# Fitting a minibinder to an archaeal nucleotidyltransferase domain

A tryptophan sits near the start of a short helix on our target, offering its broad indole ring to whatever lies alongside. Nearby are a phenylalanine, a loop bearing proline and leucine, and a helix that mixes greasy side chains with glutamates. This surface belongs to a nucleotidyltransferase domain-containing protein from a Thermoproteota archaeon, and the binder is a helical miniprotein of 94 residues.

Target sequence: MLQRIEEKEKLRLYRLSKDEKRELIKRIKDILNEKDEIIVAIIYGSFLEGLNFRDIDVAVYVRKRINPLKYGAKLEKQLGELGFPFDVRLLNFAPPWFIKKVVETGLLLLDKEKIIDALHLAALEELGLDFR

Starting binder: MSGLPPEEFERLREELREEMRESGFRGFIREIMATALFEVLNGEMPLEEAIALLFHKLGKILRDAPSREDARDLEEYFLEQYREFRREVRRARQ

Here is the predicted structure of the unmutated complex.
Amino acid sequence: MLQRIEEKEKLRLYRLSKDEKRELIKRIKDILNEKDEIIVAIIYGSFLEGLNFRDIDVAVYVRKRINPLKYGAKLEKQLGELGFPFDVRLLNFAPPWFIKKVVETGLLLLDKEKIIDALHLAALEELGLDFR
Amino acid sequence: MSGLPPEEFERLREELREEMRESGFRGFIREIMATALFEVLNGEMPLEEAIALLFHKLGKILRDAPSREDARDLEEYFLEQYREFRREVRRARQ
């Protein structure tokens, strides 16, 4: 029963006003900010593109060694308590083109160690897209 | 711009580049398989849960693959690594 309810919610199209999205973003940021291991957090994808969305995409960069199999799912479950399905990606294991996309199109929530510009440039350099 | 001293910025940039070269989706696949094996063999995770998590991650990787050819190659690699994972679990349980 719970699995069927969760599956129905993931297929659901959600709609929030701009003000509701702003408040939700603040709550997401507060939850992620409390986690010392999260250095960078970025919202990206369809949540930013209009009022409708199916899930909320979040990318994180972590400094501590974490369980790459469980950590994202743990965050998805915790963030899901806000009432929406989340999809969490680990930038630590992402290819350069994905990092470029997320940094350039996403909403930066956290950059606790001021690494975002270095991360972006590193990705561009690996793709051969840095400007001289 | 970055708020970091130039020398610290350059060192960080090089560290991040090296990290990107060593990881990527194939590296991620190897890491989650090793983690799953460790967790299952040490009784920290049921086998069924590990399998579900591994294939959930495969779905995300294939969605993010830059081309159909890359997706096919990544799936083949994942399945090879998965078969090895399953063999190791079977050996440990004999």
């Amino acid at each position: 029963m719970l699995q069927r309810i969760e599956e129905k919610e993931k297929l659901r199209l959600y709609r929030l006003s701009k003000d509701e999205k702003r408040e939700l973003i603040k709550r997401i940021k507060d939850i992620l900010n409390e986690k010392d291991e999260i250095i960078v957090a970025i919202i990206y994808g369809s949540f930013l593109e209009g009022l409708n969305f199916r899930d909320i995409d979040v990318a994180v960069y972590v400094r501590k060694r974490i369980n790459p199999l469980k950590y994202g799912a743990k965050l998805e479950k915790q963030l899901g308590e806000l009432g929406f399905p989340f999809d969490v990606r680990l930038l630590n294991f992402a290819p350069p083109w994905f990092i470029k996309k997320v940094v350039e199109t996403g909403l930066l929530l956290l950059d606790k160690e001021k690494i975002i510009d270095a991360l972006h440039l590193a990705a561009l350099e690996e793709l051969g897209l840095d400007f001289r | 711009m970055s708020g970091l001293p130039p020398e610290e910025f350059e060192r960080l940039r090089e560290e991040l580049r090296e990290e990107m070269r060593e990881s990527g989706f194939r590296g991620f696949i190897r890491e989650i398989m090793a983690t799953a094996l460790f967790e299952v063999l040490n009784g920290e995770m049921p086998l069924e849960e590990a399998i579900a998590l591994l294939f959930h991650k495969l779905g995300k990787i294939l969605r993010d693959a830059p081309s159909r050819e890359d997706a096919r190659d990544l799936e083949e690699y994942f399945l090879e690594q998965y078969r090895e994972f399953r063999r190791e679990v079977r050996r440990a349980r004999q």

All structures and binding outcomes here are computed predictions, with no experiment behind them.

Binder helix 1 lies along the target's I115 to E126 stretch. Helix 2 runs from the tryptophan, W97, past F93 to P68 and L69, while helix 3 meets L69 and the charged E76, D87 and R89. Each variant makes one binder mutation in the running best, initially the starting design.

## 1. R13Q

With R13Q, predicted binding drops. In helix 1, R13 rests against the target's L121 and A122 and forms a salt bridge with E125. Glutamine keeps the hydrophobic contacts but offers E125 only a neutral hydrogen bond, and binder E19 stops packing against target Y61. The glutamate seems to prefer a charged partner, so R13 stays.

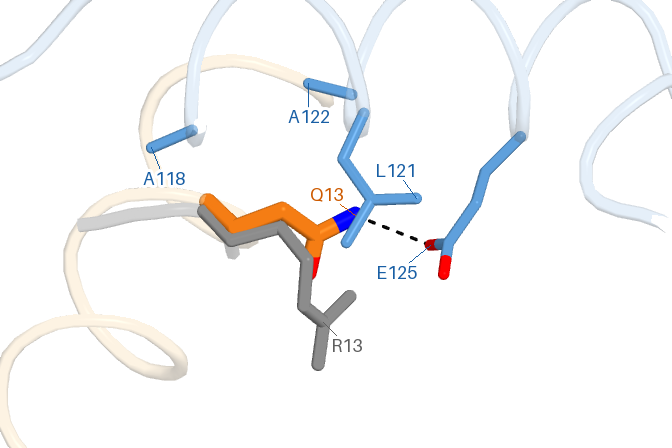
R13Q near target L121, A122 and E125, with the old side chain in gray, the new one in orange and target residues in blue. Dashes in these pictures mark polar contacts in a single prediction; the description keeps to bonds found in a majority of the models.

## 2. L16D

Against the running best, L16D loses heavily on predicted affinity. One turn further along helix 1, leucine nestles among the target's Y61, A118 and L119. The aspartate variant yields no reliable bound structure, so its contacts are unknown. The likely problem is the cost of stripping water from a carboxylate in a greasy patch.

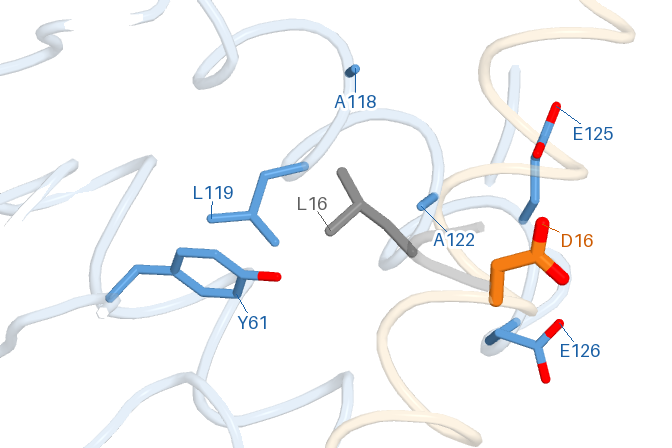
L16D, laid onto the earlier design's pose, near target Y61, A118 and L119.

## 3. P66R

P66R versus the running best: the predicted advantage goes to the variant. Both proline and arginine touch the target's W97 from the loop after helix 3, and binder F28 now also reaches target P68. Replacing proline may let the loop settle more comfortably, or a longer side chain may suit the indole, though the contacts cannot say which. P66R is carried forward.

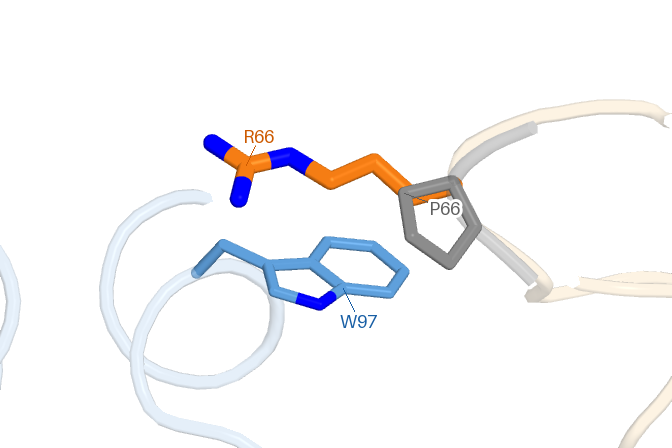
P66R beside target W97.

## 4. M20W

Predicted binding after M20W is much weaker. Methionine extends from helix 1 into a pocket lined by the target's P96, I99, A122, A123 and E126. Tryptophan keeps those neighbors, adds P95 and hydrogen-bonds to the backbone of A94.

Further back, however, binder L4 and L12 switch partners and F9 loses target D117. The rigid ring probably nudges the helix out of its seat, a cost the extra contacts do not repay. M20 stays.

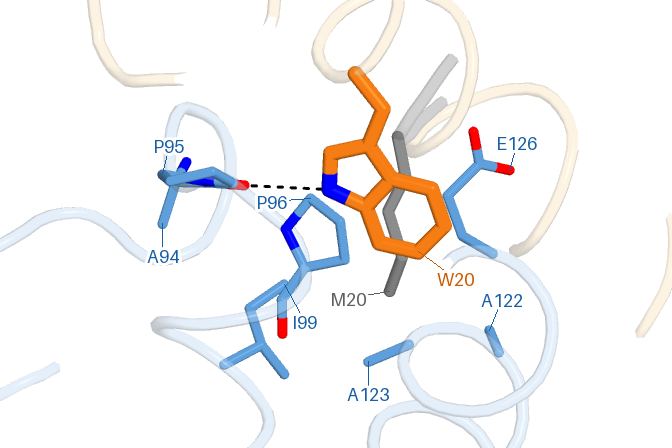
M20W among target A94, P95, P96, I99, A122, A123 and E126.

## 5. A52S

According to the model, A52S likely has little effect on binding. Neither alanine nor serine makes a lasting contact with the target from this helix 3 position, so the added hydroxyl has no partner across the interface. The running best is unchanged.

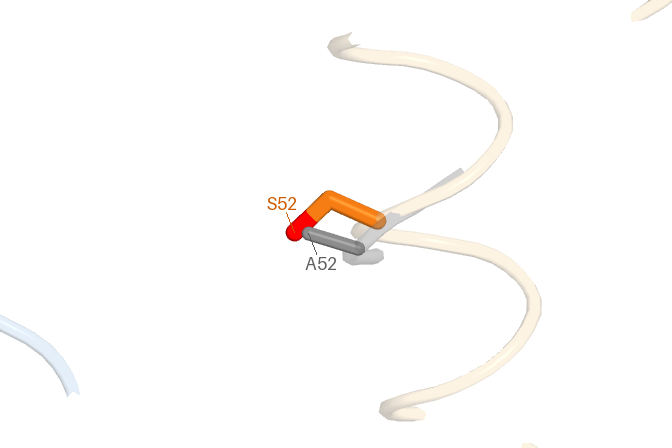
A52S, with no target residue close enough to be drawn.

## 6. M45L

Given M45L, predicted binding stays about level. From the loop before helix 3, methionine touches the target's L69 and K70, while the shorter leucine reaches only K70. Several other binder residues surround L69, which may make this contact dispensable. A tie does not replace the running best.

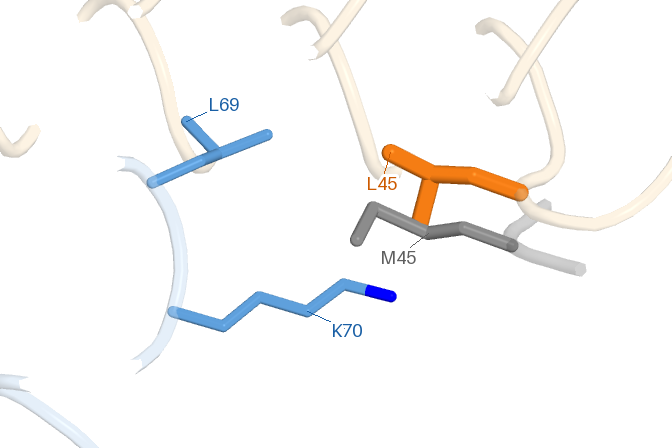
M45L near target L69 and K70.

## 7. S2Y

The S2Y variant roughly ties the running best on predicted affinity. Near the binder's N-terminus, S2 touches target D117 and makes a backbone hydrogen bond to it. Tyrosine keeps the touch without the bond. Chain ends tend to be mobile, so details here probably count for little.

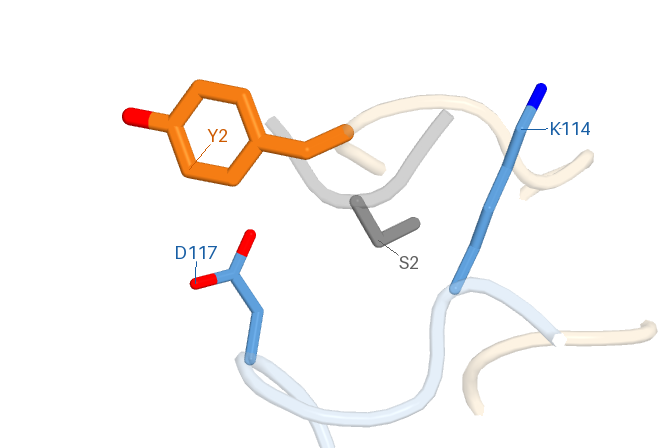
S2Y near target K114 and D117.

## 8. R21M

Set R21M against the running best, and the prediction favors the running best. At the far end of helix 1, R21 forms a salt bridge with target E126. Methionine still leans on the glutamate but cannot pair with its charge. Nearby, binder R17 loses target A122 while M20 picks up L119. As at position 13, the missing positive charge is the likeliest cause.

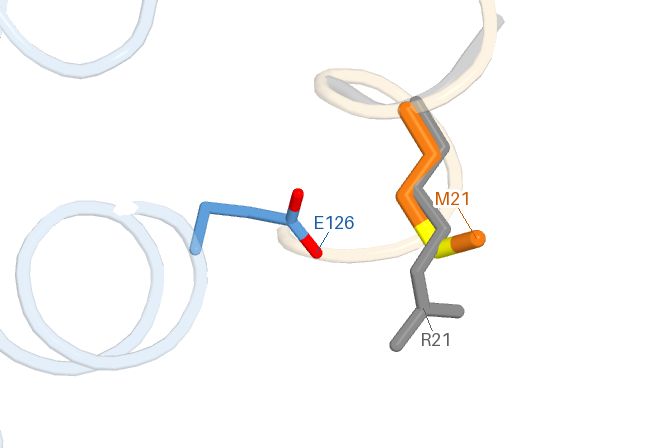
R21M beside target E126.

## 9. A65Y

Modelled binding after A65Y is about the same. This loop alanine only grazes the target's W97, whereas tyrosine lies against it and adds a hydrogen bond. That looks like a better fit, and the contacts do not explain why it brings no gain. A65 is retained.

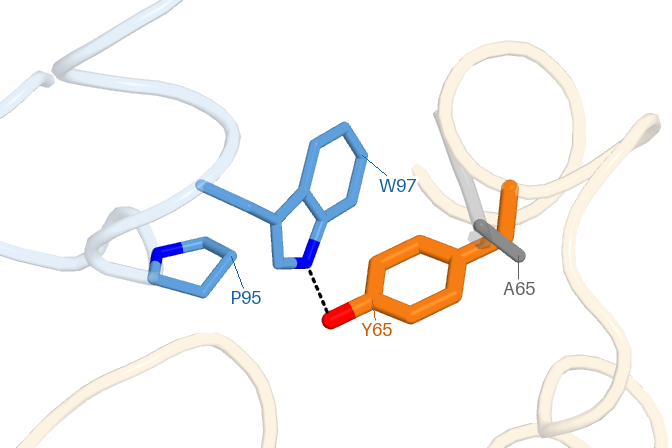
A65Y near target P95 and W97.

## 10. T35N

The model suggests that T35N leaves binding essentially unchanged. In helix 2, threonine touches target P68, while asparagine touches the flanking N67 and L69. Binder F25 and E39 also gain contacts with target R89 and K70, respectively. This looks like an even trade between small polar side chains, and T35 stays.

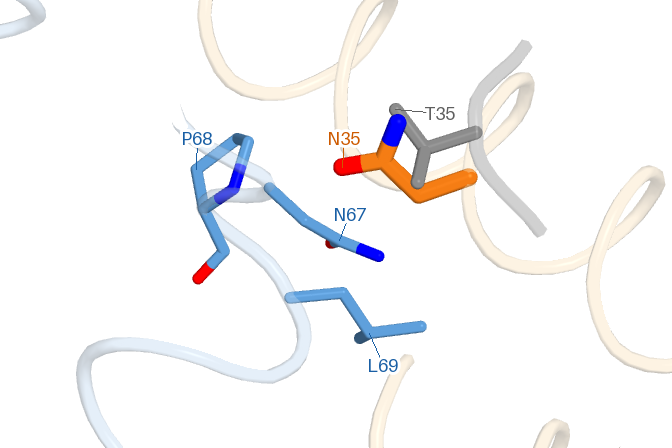
T35N against target N67, P68 and L69.

## 11. R66Y

Predicted binding holds roughly steady with R66Y. Tyrosine rests against the target's W97 just as arginine does, so the earlier gain seems not to require a positive charge. Both residues are long, both have a flat group to offer the indole, and both lift proline's backbone constraint. The running best keeps R66.

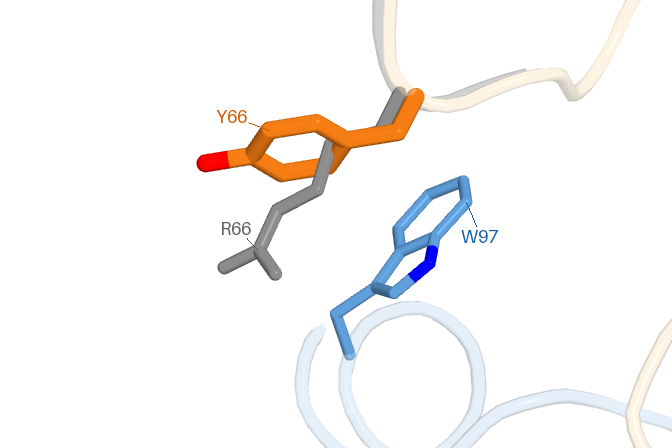
R66Y beside target W97.

## 12. I32H

On predicted affinity, I32H falls far behind the running best. Isoleucine in helix 2 presses against the target's P68 and L69. Histidine touches both too, but binder F28 loses P68 and K57 loses L69, with only an E39 contact to target K70 gained. A flat, polar ring is probably a poor substitute for branched hydrocarbon against this nonpolar loop.

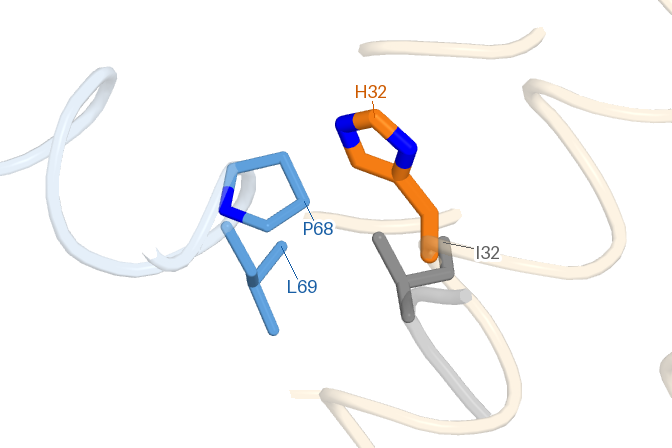
I32H against target P68 and L69.

## 13. F25V

F25V versus the running best: the variant comes off worse in predicted binding. At the start of helix 2, phenylalanine covers the target's P95 and W97. Valine merely brushes F93 and P95, and binder D64 loses its contact with target F98. Being hydrophobic is apparently not enough here, since the side chain also needs reach.

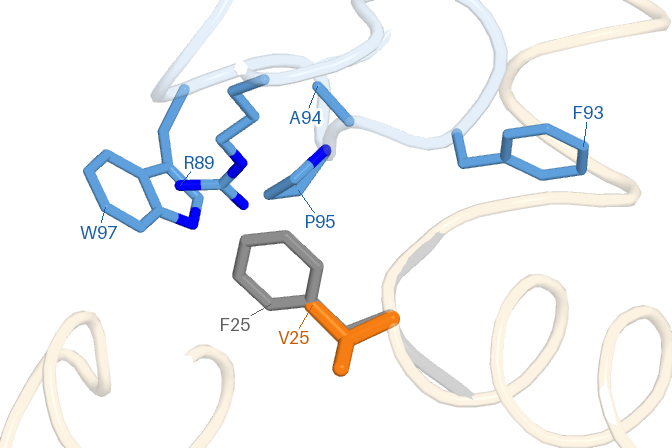
F25V near target F93, P95 and W97.

## 14. L53Y

Binding after L53Y is predicted to be weaker. In helix 3, leucine meets target L69, and tyrosine extends that contact to A73. Binder F25 gains target R89, A94 and F98, but I32 and T35 both lose P68, and E39 loses its hydrogen bond to N67. The larger ring seems to shift the binder and loosen helix 2's hold on the loop. L53 stays.

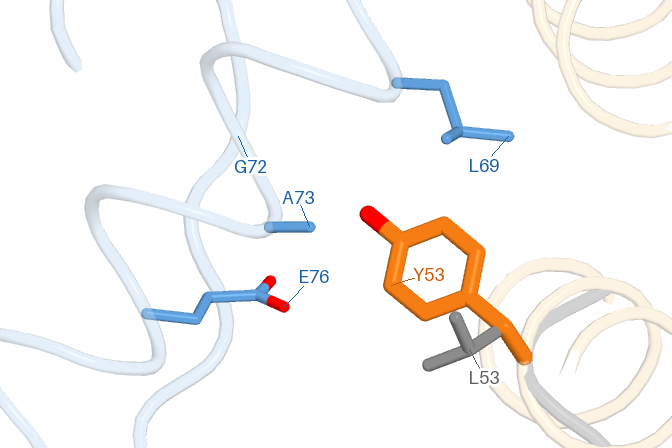
L53Y, with the old binder laid onto the new pose, near target L69, G72, A73 and E76.

## 15. M1Q

Going by the model, M1Q likely makes little difference to binding. The binder's first residue only skims target D117, whether it is methionine or glutamine, which fits the picture of a loosely held terminus. The running best is unchanged.

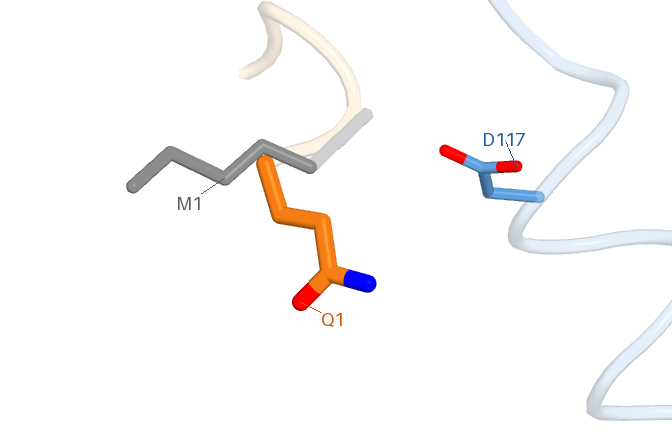
M1Q near target D117.

## 16. K57N

With K57N, predicted binding rises sharply. In helix 3, lysine lies against target L69, whereas the shorter asparagine hydrogen-bonds to that residue's backbone. Binder L53 now reaches target K70 and H56 hydrogen-bonds to E76, although K60 gives up its salt bridge with D87.

A compact amide plausibly anchors the helix better than a long, flexible lysine, and it removes a positive charge from the neighborhood of target K70. K57N is carried forward.

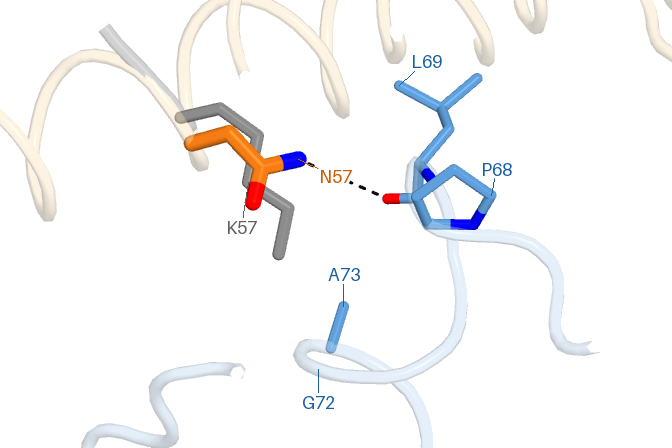
K57N near target P68, L69, G72 and A73.

## The resulting design

The best design overall is P66R/K57N. Its modelled interface is confident, and it is predicted to bind far better than the start.

Final binder: MSGLPPEEFERLREELREEMRESGFRGFIREIMATALFEVLNGEMPLEEAIALLFHNLGKILRDARSREDARDLEEYFLEQYREFRREVRRARQ

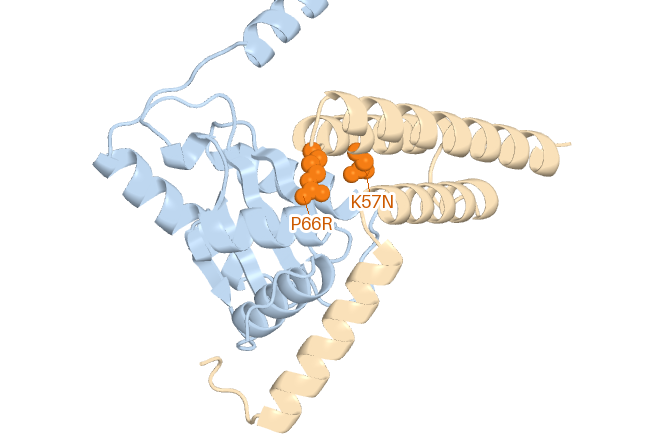
The final complex, with the target in pale blue, the binder in pale orange and the changed side chains as orange spheres.

## What this target wants

Along binder helix 1, the predictions favor hydrophobic side chains that fit without crowding: leucine at 16 against target Y61, A118 and L119, and flexible methionine at 20 between P96, I99 and A123. Beside these, they favor arginines at 13 and 21 to pair with target E125 and E126.

Around the target's P68 and L69, they favor aliphatic residues at binder positions 32 and 53, plus an asparagine at 57 that can bond to the backbone. Target W97 is best served by a large ring at 25 and by arginine, or about equally tyrosine, in place of proline at 66. Binder positions 1, 2, 35, 45, 52 and 65 tolerate the substitutions tried.

The predictions argue against charged or polar groups at 16 and 32, bulky rings at 20 and 53, a small side chain at 25, and neutral replacements for the arginines facing the glutamates. Extra contacts at one position are not expected to help when they unseat the rest of the interface.